Q: What surface of the target, a bacterial Bro-N domain-containing protein, does this 73-residue minibinder cover?

Target: MSELQVFSNAEFGSVRSITVNGEPYFVGKDVAEILGYANTRDALAKHVDEEDRMDGVAIRDSIGREQTPVLINESGLYSLILSSKLPFAKRFKRWVTSEVLPAIERGN

Starting binder: MSKKKRRRRAELRFLLIVIFRLAEEQPNPKKIEKDVFELLEIFIELMKKGINEKKYKKFKKEFKKLIKKYKNQ

Predicted starting complex, target first:
């Protein structure tokens, strides 16, 4: 089992991350909470494709309980950011499609 | 990819989440827009060309400046 990493910012909270088969995954609830989604389960189900989610990977919470939260990969993380109703996310999405895609495909 | 580079890639993605949340908190997001896009250009370079020590440190420095400039105390 890969080592759990926690990234924290005092103002906005923390995101747990674990490497699975060489790829970084993030606890989807943690990401959705920082982004301000009111119902994190709905956000993950609605905005993250099934192929970008992973279930069944055990991690321990702060009390030592084993949990199997929904993990999301890099594509899922971007899906939550770009699908948010944040006004700035629309500008970022437009920048990606107008600036980045003509030069390269941003798939990750 | 080394364990150090994987951690730094994950860290950079976390900082991106924070940047977007900070921008949303601004009363006028347009004031922060230029600074955010400058950080995003560095972020994309790091993701596509690999973790370069100078660019990684530059991103971290600019991120700290962004937080200090736009997070009201």
């Amino acid at each position: 089992m890969s080592e759990l990493q926690v990234f924290s910012n005092a103002e906005f909270g923390s995101v747990r991350s674990i490497t699975v088969n060489g790829e970084p995954y993030f606890v989807g609830k943690d990401v959705a909470e920082i982004l301000g989604y009111a119902n994190t389960r709905d956000a993950l189900a609605k905005h993250v494709d099934e192929e970008d989610r992973m279930d069944g990977v055990a991690i321990r919470d702060s009390i030592g309980r084993e949990q199997t939260p929904v993990l999301i990969n890099e594509s899922g993380l971007y899906s939550l950011i770009l699908s948010s109703k944040l006004p700035f996310a629309k500008r970022f999405k437009r920048w990606v499609t107008s600036e980045v895609l003509p030069a390269i495909e941003r798939g990750n | 990819m080394s364990k150090k580079k994987r951690r730094r890639r994950a860290e950079l993605r976390f900082l991106l989440i924070v940047i977007f949340r900070l921008a949303e908190e601004q009363p006028n997001p347009k004031k922060i827009e230029k600074d955010v896009f400058e950080l995003l250009e560095i972020f994309i370079e790091l993701m596509k060309k690999g973790i370069n020590e100078k660019k990684y440190k530059k991103f971290k420095k600019e991120f700290k400046k962004l937080i200090k400039k736009y997070k009201n105390q």

A: A largely hydrophobic stretch, from strands bearing Phe7, Phe12 and Phe26 to helices bearing Tyr78, Phe88, Phe92 and Trp95. The binder's first helix spans both regions, and its second lies against the helical end. Every structure and outcome here is a prediction, with no measurement behind it.

Q: What does p.Ile44Arg do in the binder's second helix?

A: It is predicted to strengthen binding greatly. Ile44 rests against target Trp95, whereas arginine reaches target Glu99 and forms a salt bridge. That pairing of opposite charges probably explains the gain, and this design becomes the current lead.

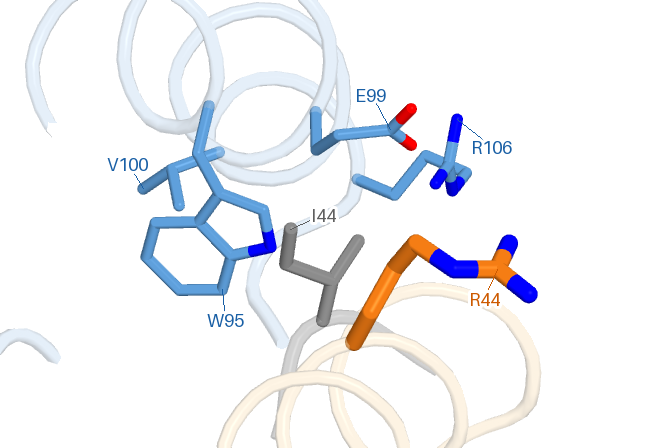
The p.Ile44Arg site, with the old side chain gray, the new one orange, and target residues including Trp95 and Glu99 blue. Only one of the repeated predictions is pictured each time, with dashes for its possible hydrogen bonds; some don't hold up in repeat predictions, and the text doesn't count them.

Q: And p.Arg21Gln, in the first helix?

A: That design is predicted to bind much more weakly, with no reliable bound arrangement. Arg21 lies against target Phe12, Ile34 and Leu35 and hydrogen-bonds to the Ile34 backbone. Shorter, neutral glutamine may be unable to do both jobs.

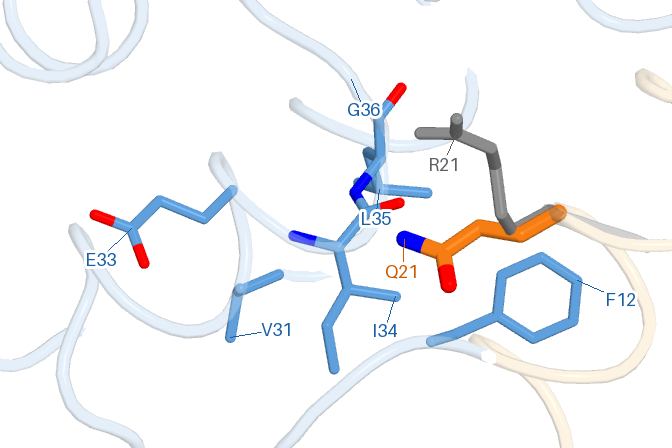
The p.Arg21Gln substitution beside target Phe12, Ile34 and Leu35.

Q: What about p.Val18Phe?

A: It is predicted to weaken binding sharply. Val18 sits against target Asn9 and Phe12, where an aromatic ring may be too bulky, although the variant's placement is too uncertain to show this.

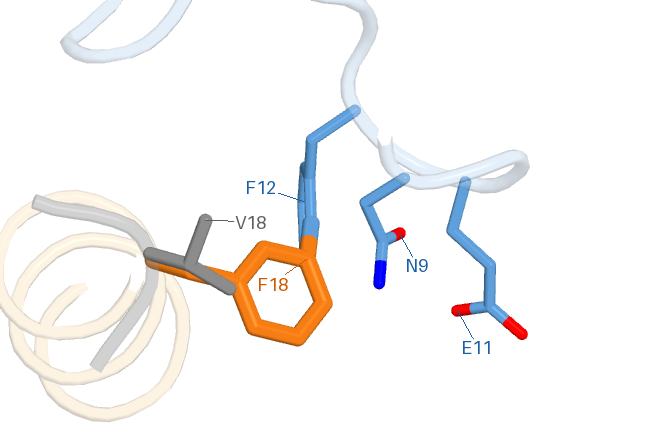
The p.Val18Phe substitution with target Asn9, Glu11 and Phe12.

Q: How does p.Ala10Pro/p.Val18Tyr fare?

A: It is predicted to bind far more weakly, and its position on the target is unresolved. Ala10 nestles against target Phe7 and Phe26. Proline could distort the helix there, while tyrosine again puts a ring at binder position 18. Either could be responsible.

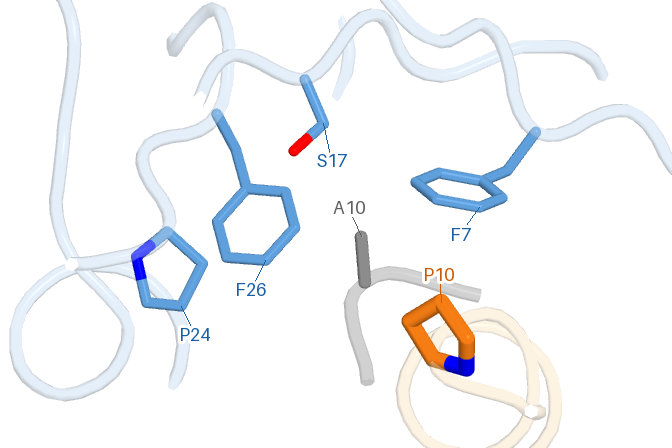
The p.Ala10Pro substitution near target Phe7 and Phe26.

Q: And p.Glu11Pro/p.Leu46Asn?

A: Much weaker binding is predicted, without a dependable model of the complex. Glu11 leans on target Phe7, while Leu46 has no consistent target contact. Proline, lacking a backbone NH, may disrupt the first helix, and polar asparagine may disturb the binder's own packing.

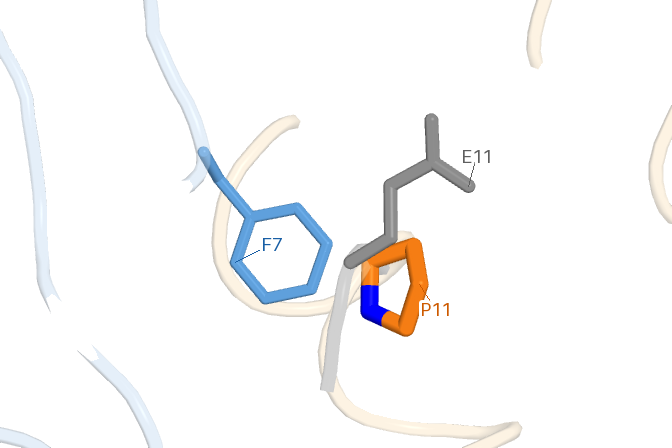
The p.Glu11Pro substitution next to target Phe7.

Q: What happens with p.Phe14Met/p.Lys48Tyr?

A: The pair is predicted to weaken binding greatly, leaving the binder's placement uncertain. Phe14 covers target Phe7, Ser8, Asn9 and Val15, while Lys48 only grazes the target. Losing the flat ring seems the likelier cause, but the effects are not separated.

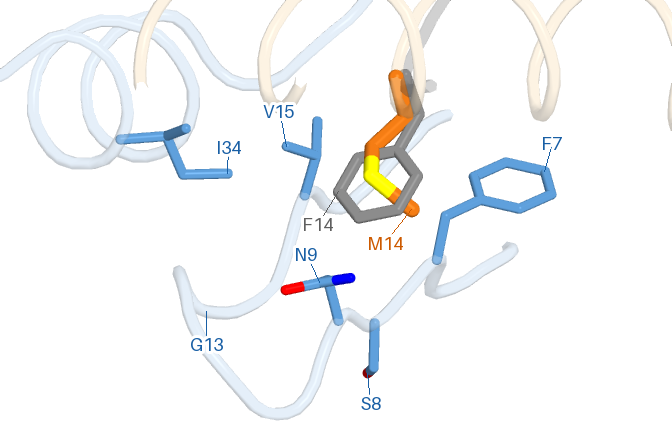
The p.Phe14Met substitution among target Phe7, Ser8, Asn9 and Val15.

Q: What about p.Ala23Gly/p.Phe37Tyr?

A: This design is predicted to bind more weakly. Ala23 meets target Phe88, and Phe37 meets target Phe88, Arg91 and Phe92; their replacements only brush this patch. Removing a methyl group and adding a polar hydroxyl could each loosen the hydrophobic fit.

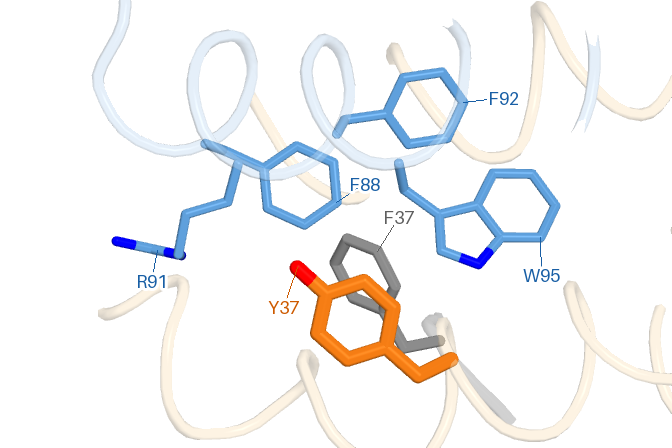
The p.Phe37Tyr substitution with target Phe88, Arg91, Phe92 and Trp95.

Q: And p.Phe14Gly alone?

A: It is predicted to bind far more weakly, with no trustworthy bound structure. Glycine removes the ring that covers the target's strand residues around Phe7 and Val15, and may also destabilize the helix. The current lead still carries only p.Ile44Arg.

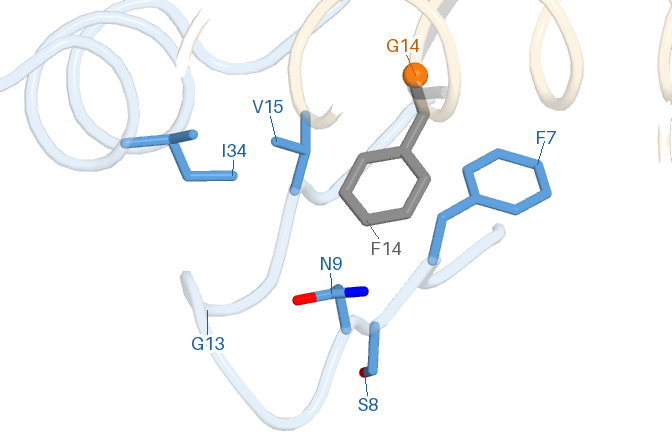
The p.Phe14Gly substitution near target Phe7, Asn9 and Val15.

Q: What does p.Arg13Tyr/p.Val18Ile do?

A: It is predicted to strengthen binding, and both substitutions join the current lead. Arg13 forms a salt bridge with target Glu74. Tyrosine hydrogen-bonds to that glutamate instead, keeps contact with target Phe26 and Leu77, and adds Tyr78, plausibly suiting these aromatic surroundings. Binder Arg9 takes over the salt bridge. Ile18, like valine, touches target Asn9 and Phe12. Neither substitution can be credited alone.

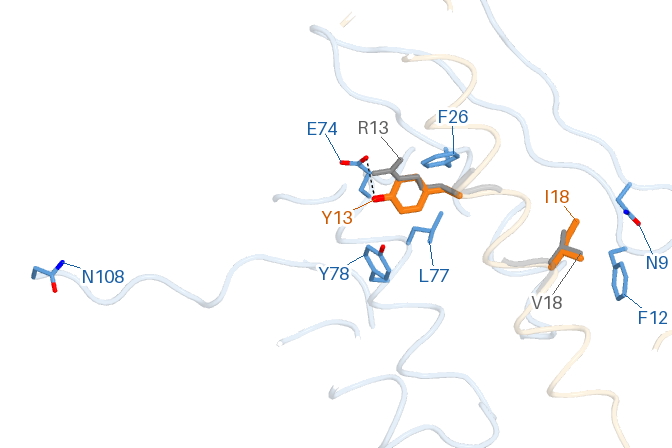
The p.Arg13Tyr/p.Val18Ile substitutions with target Asn9, Phe12, Phe26, Glu74 and Tyr78.

Q: How about p.Ile17Asp/p.Lys71Phe?

A: That design is predicted to bind much more weakly, and no convincing complex emerges. Ile17 sits among target Val31, Ile34, Leu35 and Leu77, where burying a negative charge is probably costly. Replacing third-helix Lys71, which lies against target Glu11 and Phe12, may contribute.

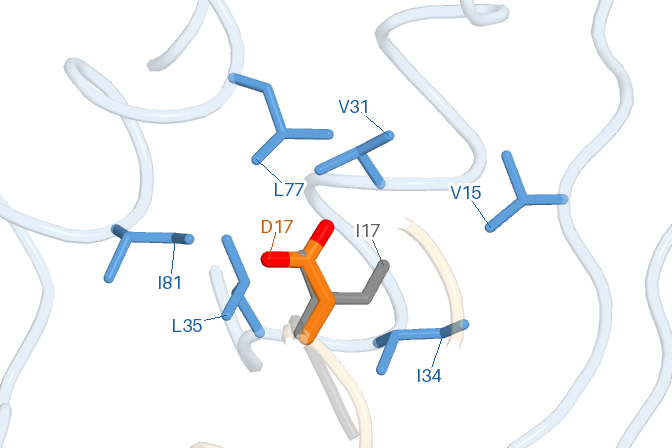
The p.Ile17Asp substitution among target Val31, Ile34, Leu35 and Leu77.

Q: And p.Ile17Thr/p.Phe37Leu?

A: It is predicted to bind more tightly and becomes the current lead. Thr17 keeps target Ile34 and Leu35 but loses Val31 and Leu77; Leu37 keeps target Phe88 and Arg91 but loses Phe92 and Trp95. Elsewhere, binder Tyr13 gains a hydrogen bond to target Tyr78, and binder Leu16 reaches target Phe92. Smaller side chains may let the helices settle differently, though the contacts at the substituted positions do not explain the gain.

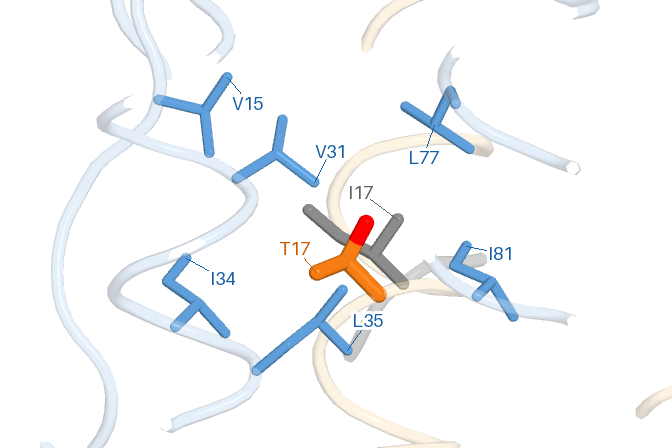
The p.Ile17Thr substitution among target Val31, Ile34, Leu35 and Leu77.

Q: What does p.Lys48Val change?

A: Predicted binding stays about the same, so it is not kept. In the current lead, Lys48 forms a salt bridge with target Glu99. Valine instead rests against target Glu99 and Val100, perhaps an even trade.

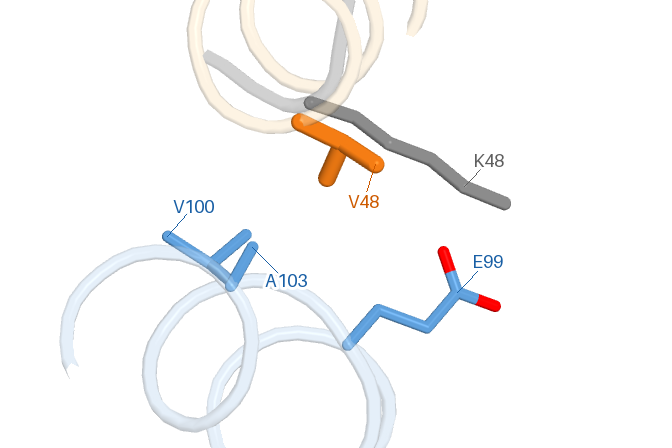
The p.Lys48Val substitution beside target Glu99, Val100 and Ala103.

Q: What about p.Phe14Leu/p.Phe20Tyr?

A: Together they are predicted to weaken binding severely, with no reliable placement. Leucine removes the ring from the target's strands. Phe20 lies among target Ile81, Ser84, Phe88, Ala89 and Phe92, a mostly nonpolar pocket that may not accommodate a hydroxyl. Their shares of the loss are unknown.

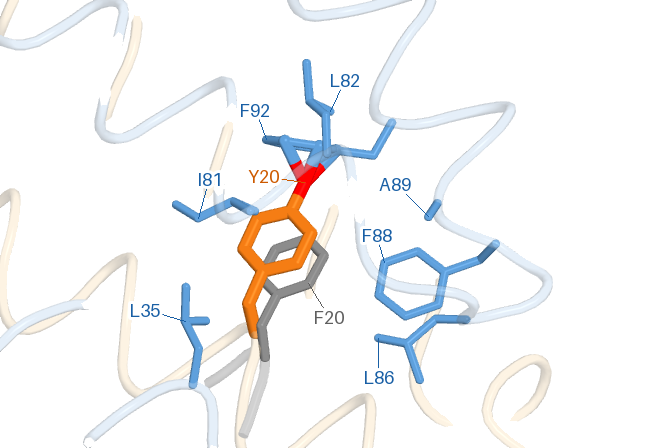
The p.Phe20Tyr substitution among target Ile81, Phe88, Ala89 and Phe92.

Q: And p.Leu37Met?

A: It is predicted to leave binding essentially unchanged. Methionine keeps leucine's contacts with target Phe88 and Arg91 and adds Trp95, without evident benefit. Leu37 stays.

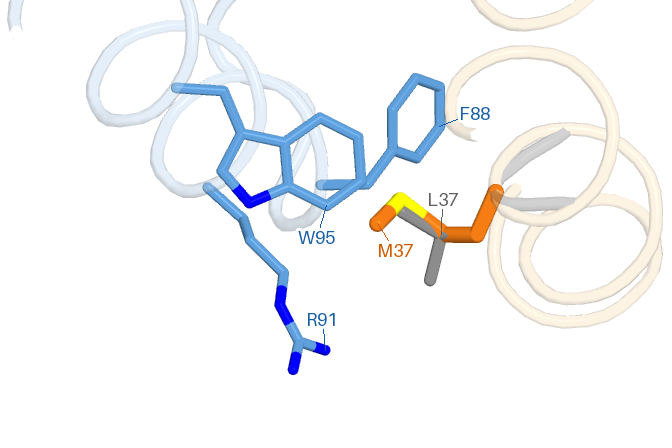
The p.Leu37Met substitution with target Phe88, Arg91 and Trp95.

Q: How does p.Arg9Lys/p.Lys49Asn compare?

A: It is predicted to bind about as tightly as the current lead, which stands. Lysine preserves the salt bridge to target Glu74, suggesting either positive side chain serves. Binder position 49 has no lasting target contact before or after.

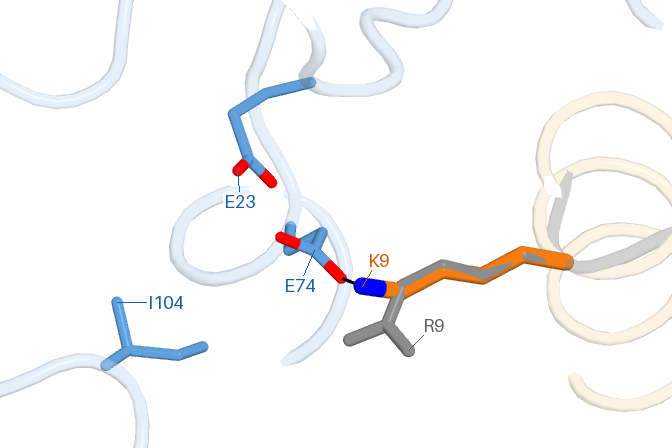
The p.Arg9Lys substitution near target Glu23, Glu74 and Ile104.

Q: And p.Lys49Asn by itself?

A: No appreciable change in binding is predicted, presumably because neither side chain steadily engages the target. Lys49 remains.

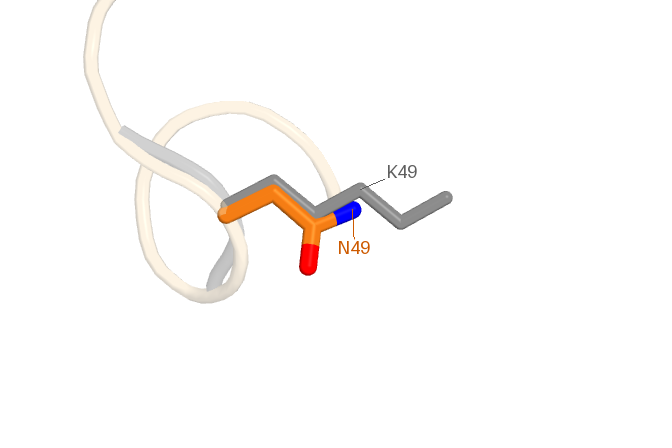
The p.Lys49Asn substitution, with no target residue near enough to draw.

Q: What about p.Arg9Lys/p.Ile67Val?

A: Binding is predicted to hold level, and neither is carried forward. Lysine again pairs with target Glu74. Ile67 skims target Glu11 and Phe12, while valine settles against Phe12, with no apparent net gain.

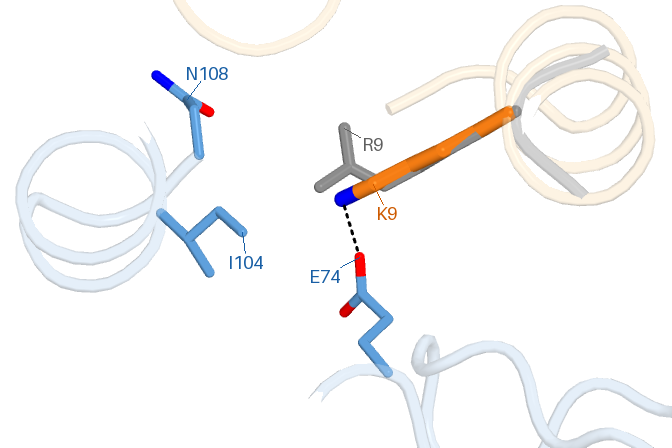
The p.Arg9Lys substitution near target Glu74, Ile104 and Asn108.

Q: What does p.Val36Ala do?

A: It is predicted to make little difference to binding. Alanine still touches target Phe88, so valine's extra bulk seems dispensable, though the current lead retains it.

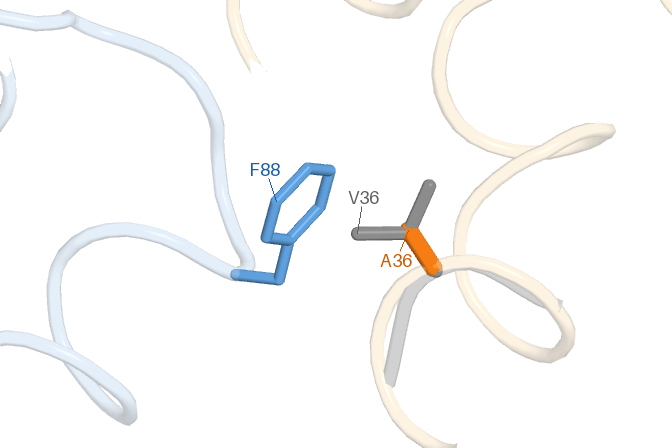
The p.Val36Ala substitution beside target Phe88.

Q: And p.Lys48Val/p.Ile67Val?

A: This design is predicted to bind about equally well and is not adopted. Val48 again exchanges a salt bridge for packing against target Glu99 and Val100, while Val67, like isoleucine, makes only glancing contact with target Phe12.

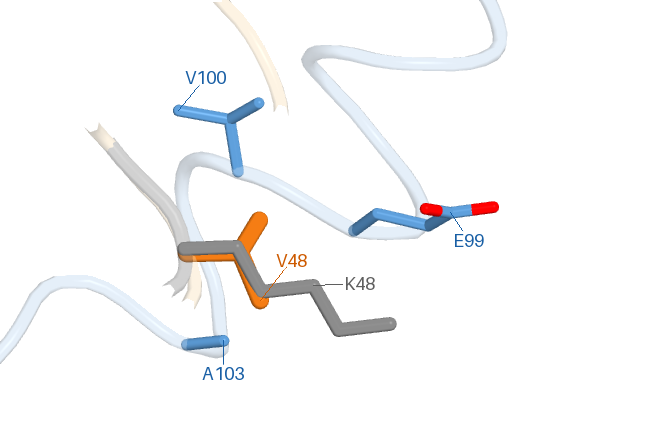
The p.Lys48Val substitution with target Glu99, Val100 and Ala103.

Q: Which design comes out best overall?

A: The one carrying p.Arg13Tyr/p.Ile17Thr/p.Val18Ile/p.Phe37Leu/p.Ile44Arg. It is predicted to bind far more tightly than the starting binder, with a confidently modelled interface.

Its sequence: MSKKKRRRRAELYFLLTIIFRLAEEQPNPKKIEKDVLELLEIFRELMKKGINEKKYKKFKKEFKKLIKKYKNQ

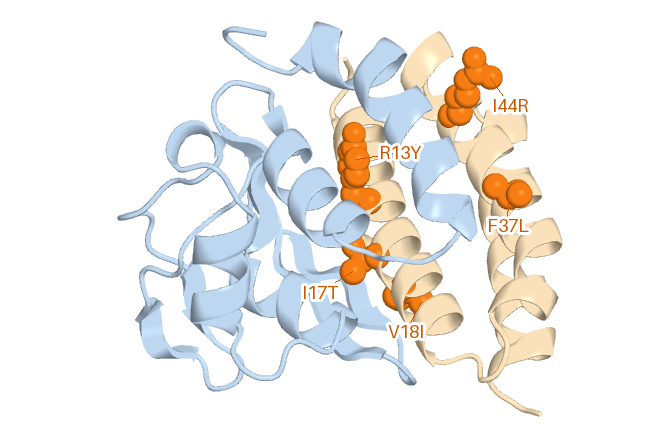
The whole final complex, with the target pale blue, the binder pale orange, and side chains that differ from the start as orange spheres.

Q: So what does this target want from a binder?

A: The predictions favor a first helix with Phe14 on the target's strands, Phe20 in its helical pocket, and Arg21 reaching the backbone around target Ile34 and Leu35. Single substitutions support Phe14 and Arg21; the case for Phe20 is less direct. Near target Glu74, they favor binder Tyr13 with a positive residue at position 9. Binder position 17 suits an uncharged residue such as threonine, and position 18 valine or isoleucine, though the gains at 13, 17, 18 and 37 all come from paired substitutions.

On the second helix, they favor Arg44 opposite target Glu99, and leucine or methionine at 37 against target Phe88. Binder positions 36, 48, 49 and 67 tolerate some variation. The predictions argue against a ring at 18, losing the ring at 14 or glutamine at 21 and, less certainly, against proline in the first helix, a charge at 17, glycine at 23, or tyrosine at 20 or 37.